# Building an Antibody Interface on a Sphingomonadales Toxin

The target is a toxin from Sphingomonadales.

Target sequence: MRDIRLTRAAERDIGDIERFSAAEFGSAATFEYLTGLHEAMAHLRNFPGLGVPRDDLKPDVRSLRYASHRIYYRPMPRGILIQRILHYARQVRREMLDDR

Starting antibody Fv, heavy-chain and light-chain variable domains, each numbered sequentially from its own first residue: VH: DVQLQESGPSLVKPSQTLSLTCSVTGDSVSSDIWSWIRKFPGNRLEYMGYVDQKGNTNYNPSLKSRISITRDTSKNQYYLDLNSVTTEDTATYYCANNSGTYWGQGTLVTVSA VL: DIVLTQSPATLSVTPGNSVSLSCRASQSIGFYLHWYQQKSHESPRLLIKYADLFLSGIPSRFSGSGSGTDFTLSINSVETEDFGMYFCQQGARGNPTFGGGTKLEIK

Modelled complex:
């Protein structure tokens, strides 16, 4: 019933993580990393309040750290919208959090 | 925004080499993994292979003796060469990024004497 | 190679009714199962990645579920624009493979 939706930017972010991880750590480590990332997003779907509010960026945006990355998302009536998945050291600006 | 477009012959004779080009706009061919996929009559899809960001390739084992996927970063294109074709290679050929978010329109290639 | 078996091969449905499409993998692929829609004379359109992640612009009537070897694409209240072919695809290991497809057609 509740879903996990990705913006176009989040789709690219996952692809970038996959490509970087495969090049640096190999396919087995990448499979494990992405499985954990998927599980983290599933937890956010079930418990949208788990992340930290990021009203400093945009209203209703929250973030949750997973390993080397932060998941930026917004709760939705029927699930969550994953806006970006960025390395935790990356500075994030409001322009990067598009709902498309 | 990323766009892909296949180009090449629509008719190839048996035993010849099928050669196709995918032109990429909106992204660099060196920044993603790029694939060729074909759809046979009867709606069966077959993944043919890819070329990665380093220029390394991986091919479907059933094709590995006949297939070559290459790229030209200066033209922002990547290519399919399929040697020694038979009528069983008649299909619609697609280029796509490996994540599956961007696809070309497809090009029908008929292998016929 | 990992074989994906889709069933049924053809599914006839009246618009407004709901359907479920099955994809079964010959060995465990975790969540690495993706769903595509392909309408006549169009390129495949990615609907769902990693079993249940929705791509940009995908209507909420679509949903994906499953892990390991058994996966389901569900369409709640089918609309006329939904008719066409549906393919599952795995990318867990080796060369990616596609299922044989399910044709969704009007009853």
């Amino acid at each position: 019933m509740r879903d996990i939706r990705l913006t176009r930017a989040a789709e690219r972010d996952i692809g970038d993580i996959e490509r970087f991880s495969a090049a640096e750590f190999g396919s087995a480590a990448t499979f494990e990393y992405l499985t954990g990332l998927h599980e983290a997003m599933a937890h956010l779907r079930n418990f949208p309040g788990l992340g930290v509010p990021r009203d400093d960026l945009k209203p209703d945006v929250r973030s949750l750290r997973y390993a080397s990355h932060r998941i930026y998302y917004r709760p939705m009536p029927r699930g969550i919208l994953i806006q970006r998945i960025l390395h935790y050291a990356r500075q994030v600006r409001r322009e990067m959090l598009d709902d498309r | 925004d990323v766009q892909l477009q296949e180009s090449g012959p629509s008719l190839v004779k048996p035993s010849q080499t099928l050669s196709l080009t995918c032109s990429v706009t909106g992204d660099s061919v060196s920044s993603d993994i790029w694939s060729w996929i074909r759809k046979f009559p009867g709606n069966r899809l077959e993944y043919m292979g890819y070329v990665d960001q380093k220029g390394n390739t991986n091919y479907n084992p059933s094709l590995k003796s006949r297939i070559s996927i290459t790229r030209d970063t200066s033209k922002n294109q990547y290519y399919l060469d399929l040697n020694s074709v038979t009528t069983e290679d008649t299909a619609t050929y697609y280029c796509a990024n490996n994540s599956g978010t961007y696809w070309g329109q497809g090009t029908l290639v008929t292998v016929s004497a | 190679d990992i074989v994906l078996t889709q069933s049924p091969a053809t599914l006839s449905v009246t618009p407004g009714n709901s359907v479920s499409l099955s994809c079964r993998a010959s060995q465990s692929i975790g969540f690495y199962l993706h769903w595509y829609q392909q309408k006549s004379h169009e390129s495949p359109r990615l609907l769902i990645k990693y079993a249940d992640l929705f791509l940009s612009g995908i209507p909420s009537r679509f949903s994906g579920s499953g892990s390991g070897t058994d996966f389901t694409l569900s369409i709640n209240s089918v609309e006329t624009e939904d008719f066409g072919m549906y393919f599952c695809q795995q990318g867990a290991r080796g060369n990616p493979t596609f299922g044989g497809g399910t044709k969704l057609e009007i009853k």

Nothing here was measured in a laboratory: the structures are computed models, and every effect is called from how confidently a structure prediction model places the interface.

## Light-chain CDR-L1 and CDR-L2

The first variant joins two light-chain mutations, Tyr32Trp + Phe54Leu, and it comes out ahead of the starting design in the prediction. Tyr32, in CDR-L1, rests against the target's Phe31 and Leu34, and Trp32 keeps both contacts with a larger aromatic ring. Phe54, in CDR-L2, lies over the target's Asp3, Ile4 and Arg5; Leu54 keeps only Arg5, while its backbone hydrogen bonds to Ile4 and Leu6 persist. Elsewhere, heavy-chain CDR-H3 gains contacts with the target's Glu11 and Arg8. The gain belongs to the pair, since nothing here separates the two. This variant becomes the best design so far.

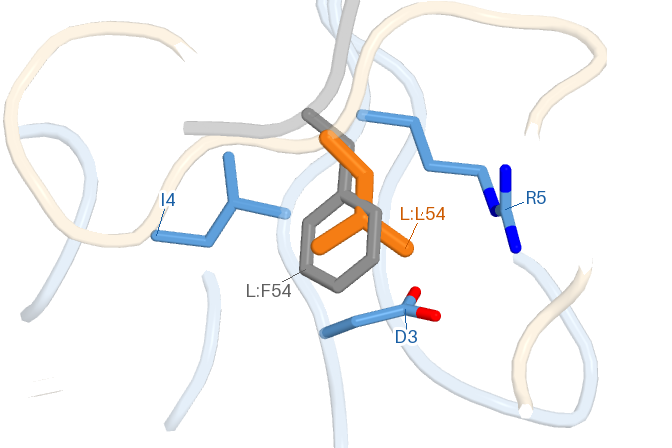
Close-up of light-chain Phe54Leu, with the old side chain gray, the new one orange, and the target's Asp3, Ile4 and Arg5 blue. Only one of the repeated predictions is pictured each time, with dashes for its possible hydrogen bonds; some don't hold up in repeat predictions, and the text doesn't count them.

The next variant carries light-chain Leu53Val + Leu54Gly, neighbors in CDR-L2. By the model, it is less likely to bind than the best design so far. Leu53 reaches the target's Ile4, Leu6, His38 and Met41, whereas Val53 touches only Ile4 and Leu6. Gly54 keeps the backbone hydrogen bonds but has no side chain to cover Arg5. Lost nonpolar surface is a likely reason, though the two mutations cannot be told apart. The best design stays as it was.

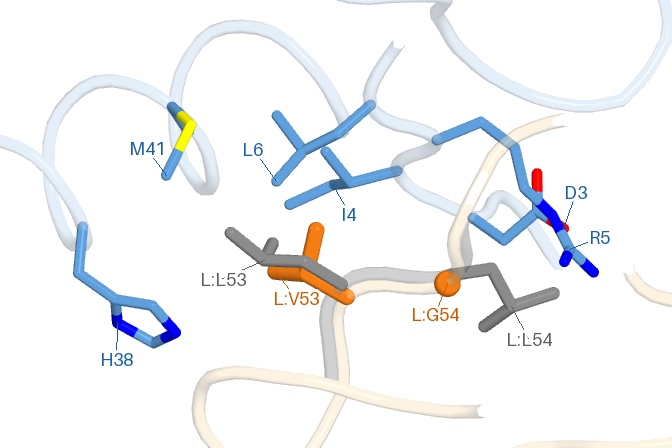
Close-up of light-chain Leu53Val + Leu54Gly, with the target's Asp3, Ile4, Arg5, Leu6, His38 and Met41.

## Heavy-chain CDR-H1 and the middle of CDR-L2

In heavy-chain CDR-H1, the mutation is Ile33Asp, and the model expects it to help. Ile33 lies against the target's Arg19, a nonpolar side chain beside a positive charge. Asp33 stays against the same arginine and adds a salt bridge to it. The opposite charges probably account for the gain. Asp33 is carried forward in the new best design so far.

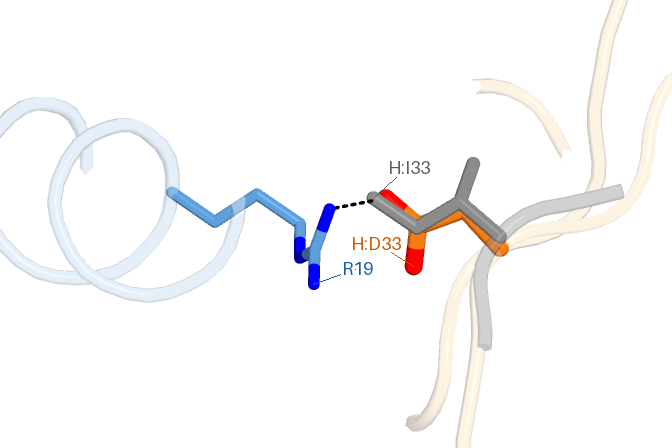
Close-up of heavy-chain Ile33Asp beside the target's Arg19.

Light-chain Asp52Ile falls in the middle of CDR-L2, and this variant comes out behind in the prediction. Asp52 hydrogen-bonds to the target's His38. Ile52 sits against His38 and Ile4 instead, but cannot make that bond with its side chain. Other contacts go too: heavy-chain Asp32 loses a salt bridge with Arg12, and light-chain Lys49 loses one with Glu11. Replacing a charged, hydrogen-bonding group with a purely nonpolar one is a plausible cause. Asp52 is kept.

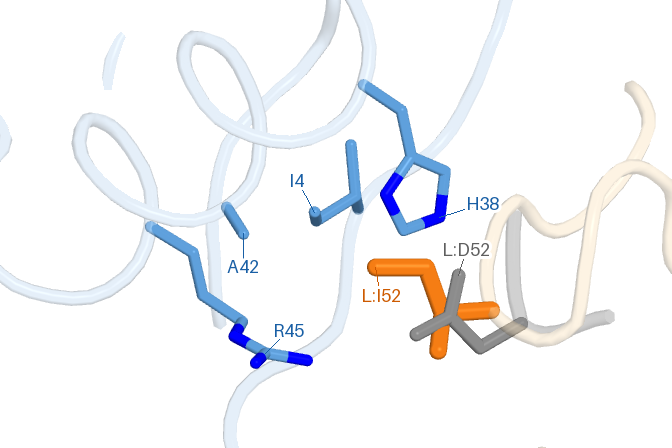
Close-up of light-chain Asp52Ile, with the target's Ile4, His38, Ala42 and Arg45.

## CDR-H3, CDR-L2 and CDR-H1

A variant spanning both chains combines heavy-chain Ser99Asp + light-chain Ser56Lys. The model expects it to hurt, and by a large margin. Ser99, in CDR-H3, hydrogen-bonds to the target's Glu11. Asp99 forms a salt bridge with Arg19 but also sits close to Glu11, a like charge. Lys56, in CDR-L2, retains its hydrogen bonds to Leu6 and Asp99 and lies against Leu81 and Arg100. Repulsion between Asp99 and Glu11 may contribute, but the pair does not show how the harm is divided. Neither mutation is carried forward.

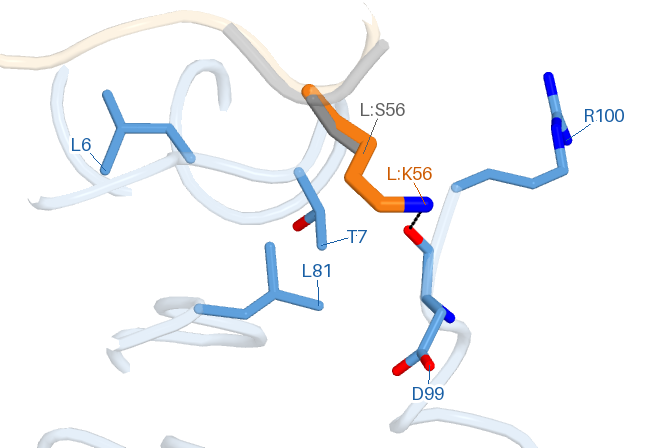
Close-up of light-chain Ser56Lys, with the target's Leu6, Thr7, Leu81, Asp99 and Arg100.

Two light-chain CDR-L2 mutations, Tyr50Ile + Leu54Val, make up the next variant, which is far less likely to bind, by the model. Tyr50 rests against the target's Ile14, and its backbone hydrogen-bonds to His38. Ile50 keeps the backbone bond and touches His38, but loses Ile14. Val54 makes the same contacts as Leu54. The missing aromatic ring at position 50 is the more visible change, yet the pair alone does not prove it responsible. The best design remains unchanged.

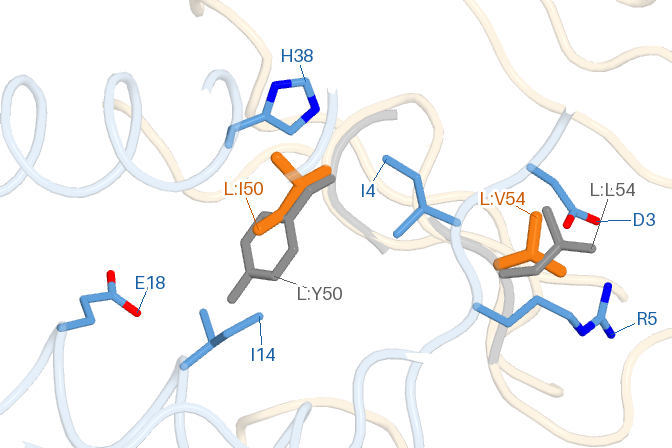
Close-up of light-chain Leu54Val + Tyr50Ile, with the target's Asp3, Ile4, Arg5, Ile14, Glu18 and His38.

Back in heavy-chain CDR-H1, Ser31Asp leaves the prediction about level with the best design so far. The backbone of Ser31 hydrogen-bonds to the target's Arg12; Asp31 only grazes that arginine. A negative charge might be expected to suit Arg12, but no salt bridge appears in the model, which may be why there is no gain. Ser31 stays.

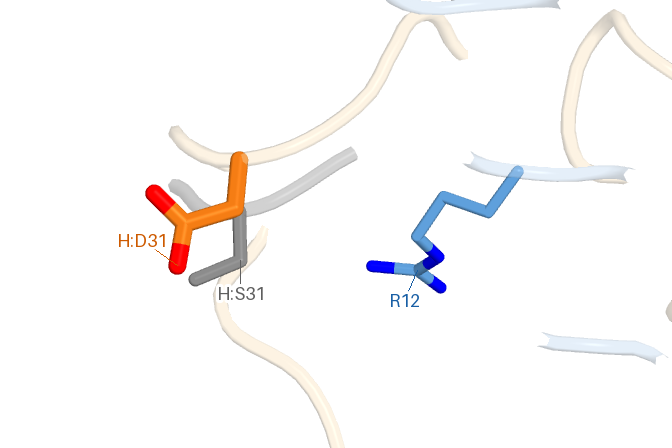
Close-up of heavy-chain Ser31Asp, with the target's Arg12.

Heavy-chain Ser99Asp now stands alone, and the variant ranks behind the best design so far. The hydrogen bond from Ser99 to the target's Glu11 gives way to an acidic side chain near that glutamate, alongside a new salt bridge with Arg19. Like-charge repulsion seems to outweigh the added attraction. The predicted loss is smaller than for the pair with Ser56Lys, which hints that Lys56 adds harm of its own. Ser99 is retained.

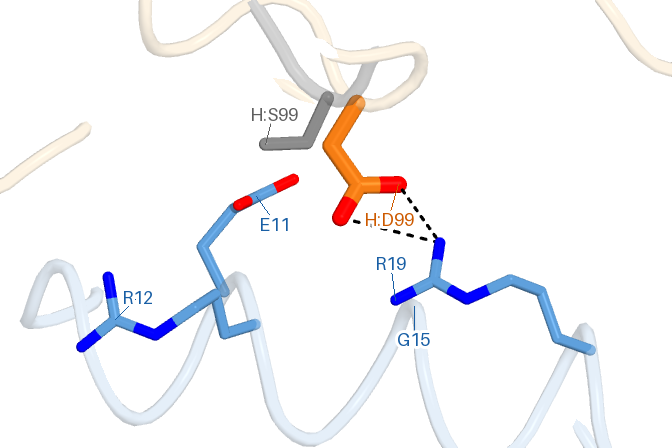
Close-up of heavy-chain Ser99Asp, with the target's Glu11, Arg12, Gly15 and Arg19.

## Light-chain positions 49 and 50

Lys49 is a light-chain framework residue at the edge of CDR-L2, and here it is mutated by Lys49Asn. The predicted effect is a large loss. Lys49 lies along the target's Glu11 and forms a salt bridge with it; Asn49 turns up against Leu6 instead. Light-chain Tyr50 gains a hydrogen bond to Glu18, but this evidently does not compensate. Asparagine is neutral, so the lost charge pairing is the likeliest reason. The best design keeps Lys49.

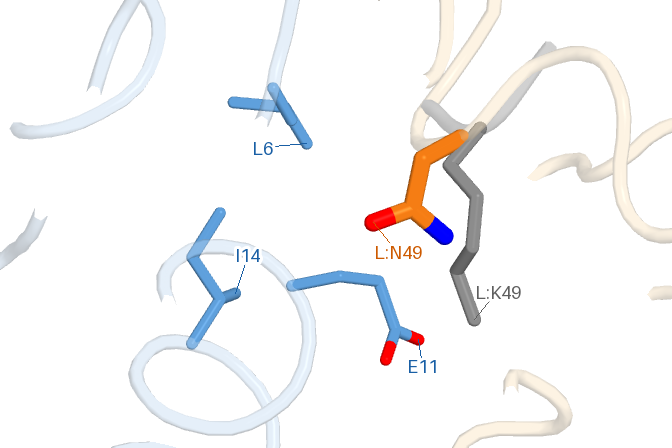
Close-up of light-chain Lys49Asn, with the target's Leu6, Glu11 and Ile14.

Next door, light-chain Tyr50Thr is tested by itself, and it too falls far behind in the prediction. Thr50 preserves the backbone hydrogen bond to the target's His38, but its short side chain no longer reaches Ile14. Light-chain Trp32 also loses its contact with Glu18. Because the backbone bond survives, the loss more plausibly comes from removing the large aromatic side chain. Tyr50 is kept.

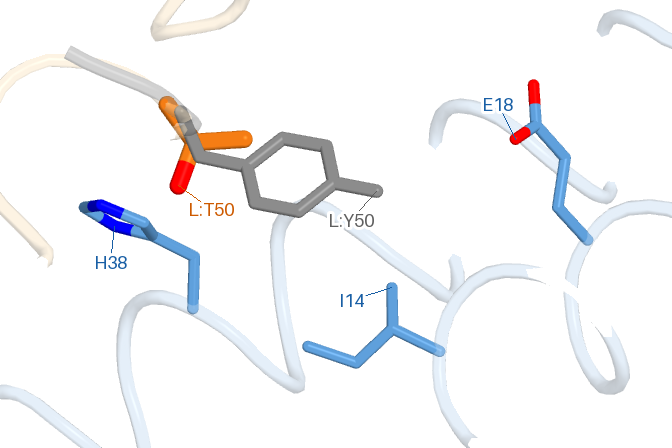
Close-up of light-chain Tyr50Thr, with the target's Ile14, Glu18 and His38.

## CDR-H3, CDR-L1 and CDR-L3

At heavy-chain position 99 in CDR-H3, the mutation is Ser99Gly, and the variant comes out ahead in the prediction. Gly99 gives up the serine's hydrogen bond to the target's Glu11 and merely brushes against it. Light-chain Leu55 also leaves Glu11, while heavy-chain Gln53 gains a hydrogen bond to Asp16. These contacts do not fully explain the improvement; at most, they suggest that the serine's bond was dispensable. Gly99 joins the best design so far.

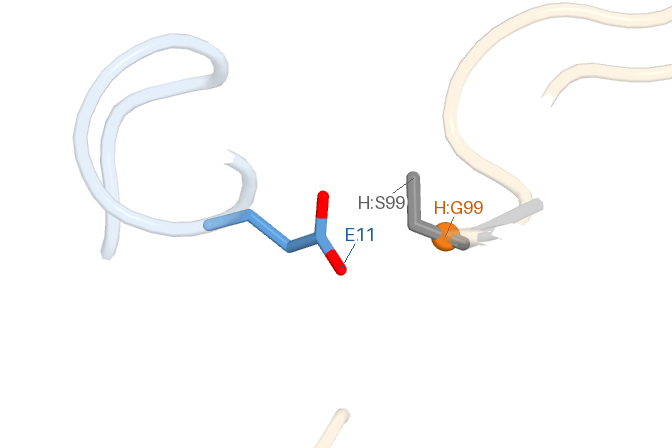
Close-up of heavy-chain Ser99Gly, with the target's Glu11.

A two-chain variant pairs heavy-chain Thr101Ser + light-chain Phe31Arg, and the model sees no clear change. Ser101, in CDR-H3, loses a backbone hydrogen bond to the target's Arg8 and gains a hydrogen bond to Glu11. Arg31, in CDR-L1, keeps contact with His38 but gives up Leu34 and Thr35. Light-chain Trp32 and Tyr50 both pick up hydrogen bonds to Glu18. Polar gains may offset nonpolar losses, so the tie does not show that either mutation is neutral alone. Neither is adopted.

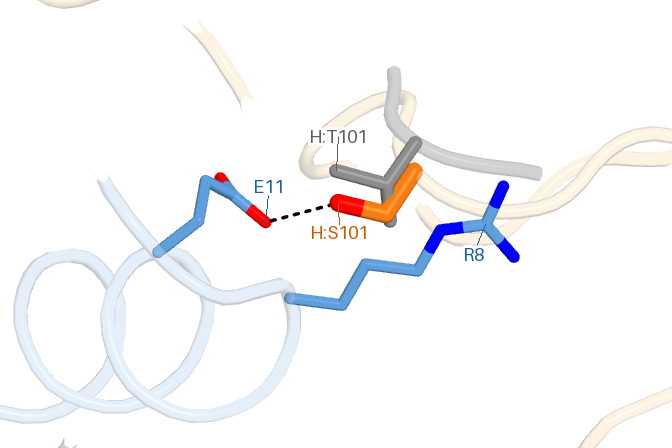
Close-up of heavy-chain Thr101Ser, with the target's Arg8 and Glu11.

Light-chain Arg93Lys, in CDR-L3, is predicted to bind about as well as the best design so far. Neither side chain has a steady contact with the target, and both are positively charged, so little change is unsurprising. Arg93 stays.

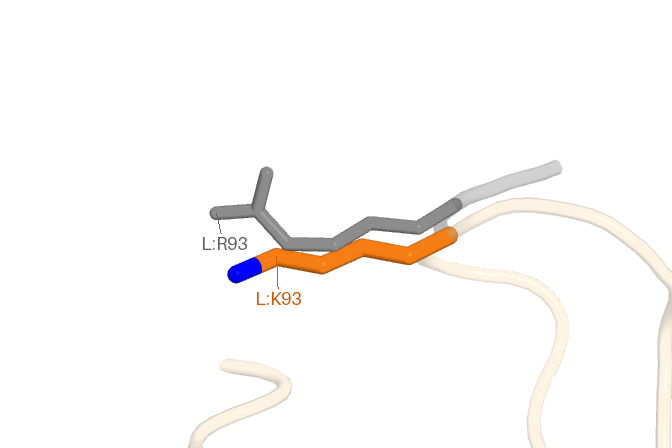
Close-up of light-chain Arg93Lys, where no target residue is close enough to be drawn.

## CDR-L2, CDR-H2, CDR-H1 and CDR-L1

Light-chain Asp52Ile returns, now in a design that carries heavy-chain Gly99, and again the variant is less likely to bind, by the model. Ile52 replaces the hydrogen bond to the target's His38 with nonpolar contact to His38 and Ile4, and neighboring Leu53 loses its hold on His38. The same preference for Asp52 thus appears in two backgrounds, consistent with a need for its polar, charged group. It remains in place.

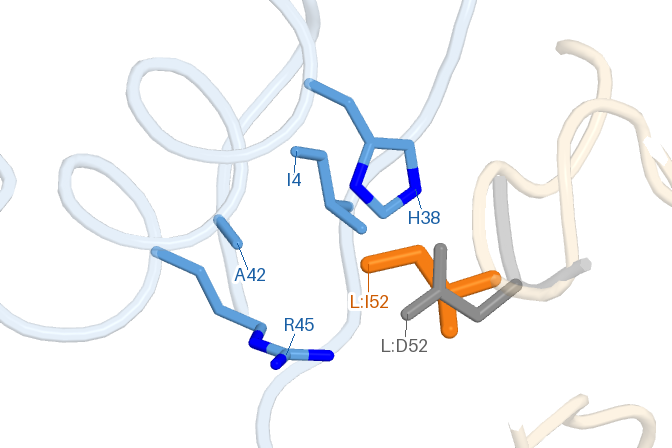
Close-up of light-chain Asp52Ile in the Gly99 background, with the target's Ile4, His38, Ala42 and Arg45.

Heavy-chain Gln53Ile, in CDR-H2, makes no real difference to the prediction. Gln53 hydrogen-bonds to the target's Asp16; Ile53 drops that bond and lies against Arg19. One modest contact appears to substitute for another. Gln53 is retained.

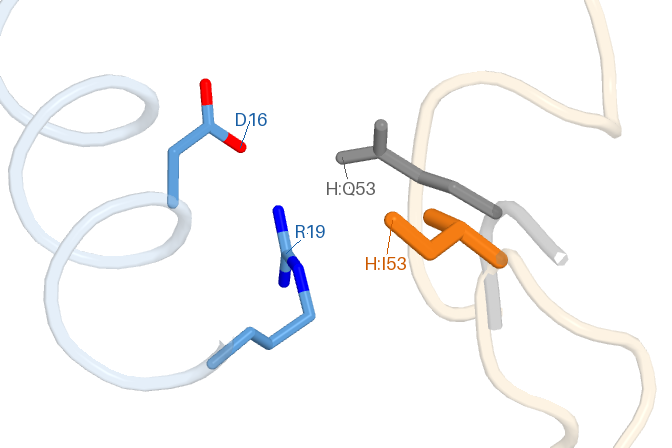
Close-up of heavy-chain Gln53Ile, with the target's Asp16 and Arg19.

With heavy-chain Ser31Glu, the CDR-H1 position receives a longer acidic side chain, and the variant ranks level with the best design so far. Both Ser31 and Glu31 have only marginal contact with the target's Arg12. As with aspartate here, the added charge forms no salt bridge in the model. Ser31 stays.

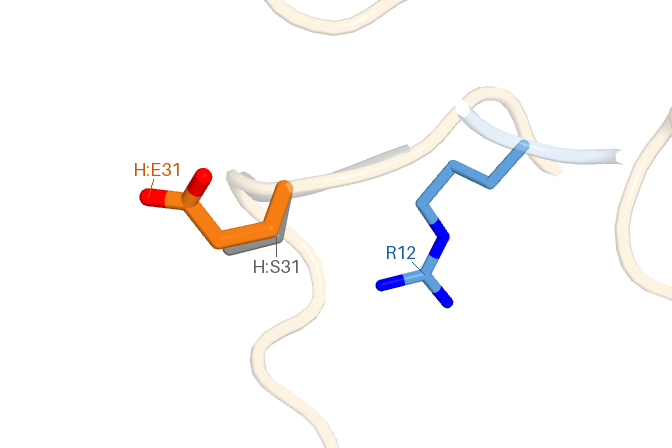
Close-up of heavy-chain Ser31Glu, with the target's Arg12.

Light-chain Tyr50Phe removes only a hydroxyl group, and the predicted outcome is about the same. Phe50 still rests against the target's Ile14, and its backbone still hydrogen-bonds to His38. Set beside the poor result for Thr50, this suggests that the aromatic ring matters more than the hydroxyl. Tyr50 is kept.

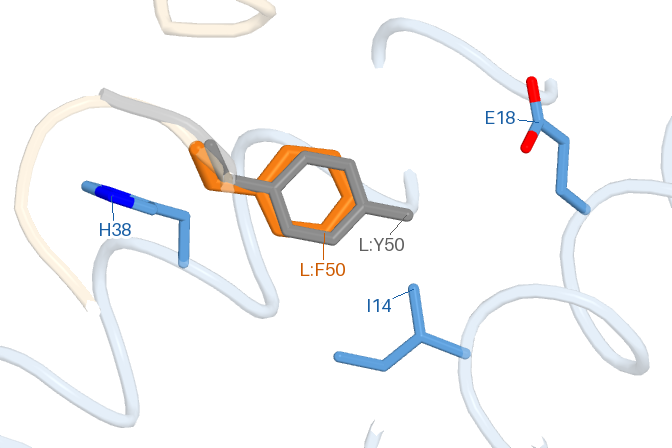
Close-up of light-chain Tyr50Phe, with the target's Ile14, Glu18 and His38.

In CDR-L1, light-chain Trp32His neither gains nor loses noticeably in the prediction. His32 still touches the target's Phe31 and Leu34 but gives up Glu18, while light-chain Asp52 gains a salt bridge with Arg45. The smaller aromatic ring keeps the nonpolar contacts, which may be enough. Trp32 remains.

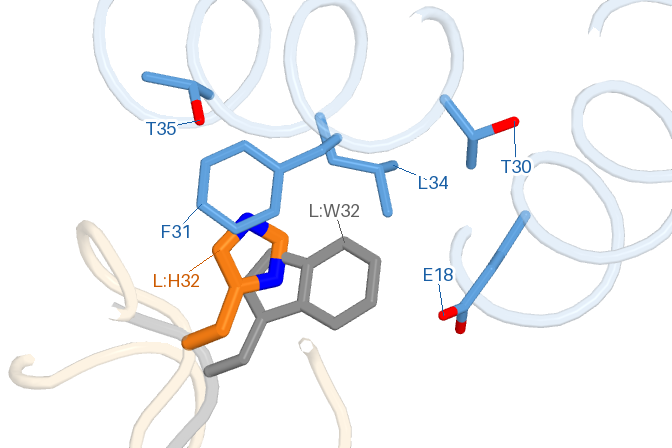
Close-up of light-chain Trp32His, with the target's Glu18, Thr30, Phe31, Leu34 and Thr35.

The overall best is therefore the design with light-chain Tyr32Trp + Phe54Leu and heavy-chain Ile33Asp + Ser99Gly. It ranks far ahead of the starting design, and its modelled interface is confident.

Final design, heavy-chain and light-chain: VH: DVQLQESGPSLVKPSQTLSLTCSVTGDSVSSDDWSWIRKFPGNRLEYMGYVDQKGNTNYNPSLKSRISITRDTSKNQYYLDLNSVTTEDTATYYCANNGGTYWGQGTLVTVSA VL: DIVLTQSPATLSVTPGNSVSLSCRASQSIGFWLHWYQQKSHESPRLLIKYADLLLSGIPSRFSGSGSGTDFTLSINSVETEDFGMYFCQQGARGNPTFGGGTKLEIK

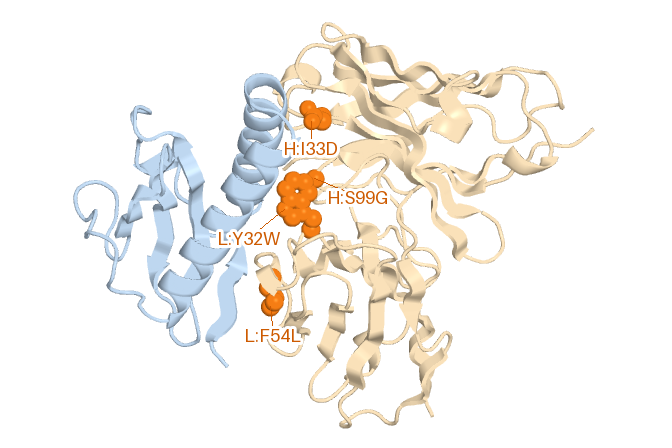
The whole final complex, with the target pale blue, the binder pale orange, and the side chains that differ from the starting design shown as orange spheres.

## What this target wants from a binder

The predictions favor a light chain that does much of the work through CDR-L2 and its framework edge. Position 50 wants a large aromatic side chain against the target's Ile14: tyrosine and phenylalanine rank alike, while threonine falls far behind. Position 49 favors a positive charge facing Glu11, and position 52 favors aspartate near His38 over isoleucine. Nonpolar side chains look useful at 53 and 54, though the evidence against trimming them comes from a paired variant. At position 32, tryptophan and histidine rank alike, so an aromatic ring that reaches Phe31 and Leu34 seems sufficient.

On the heavy chain, position 33 favors an acidic side chain that pairs with Arg19. Position 99, close to Glu11, favors a small, uncharged residue: glycine ranks ahead of serine, and aspartate behind it. Extra negative charge is best avoided there, even though it can reach Arg19. Lysine at light-chain 56 also looks unpromising, but it was tried only alongside Asp99.

Heavy-chain positions 31 and 53 and light-chain position 93 tolerate the changes tried, so they offer freedom more than predicted gain. The broader lesson is to match charge at Glu11 and Arg19, preserve the aromatic contact at Ile14, and not assume that every added contact improves the prediction.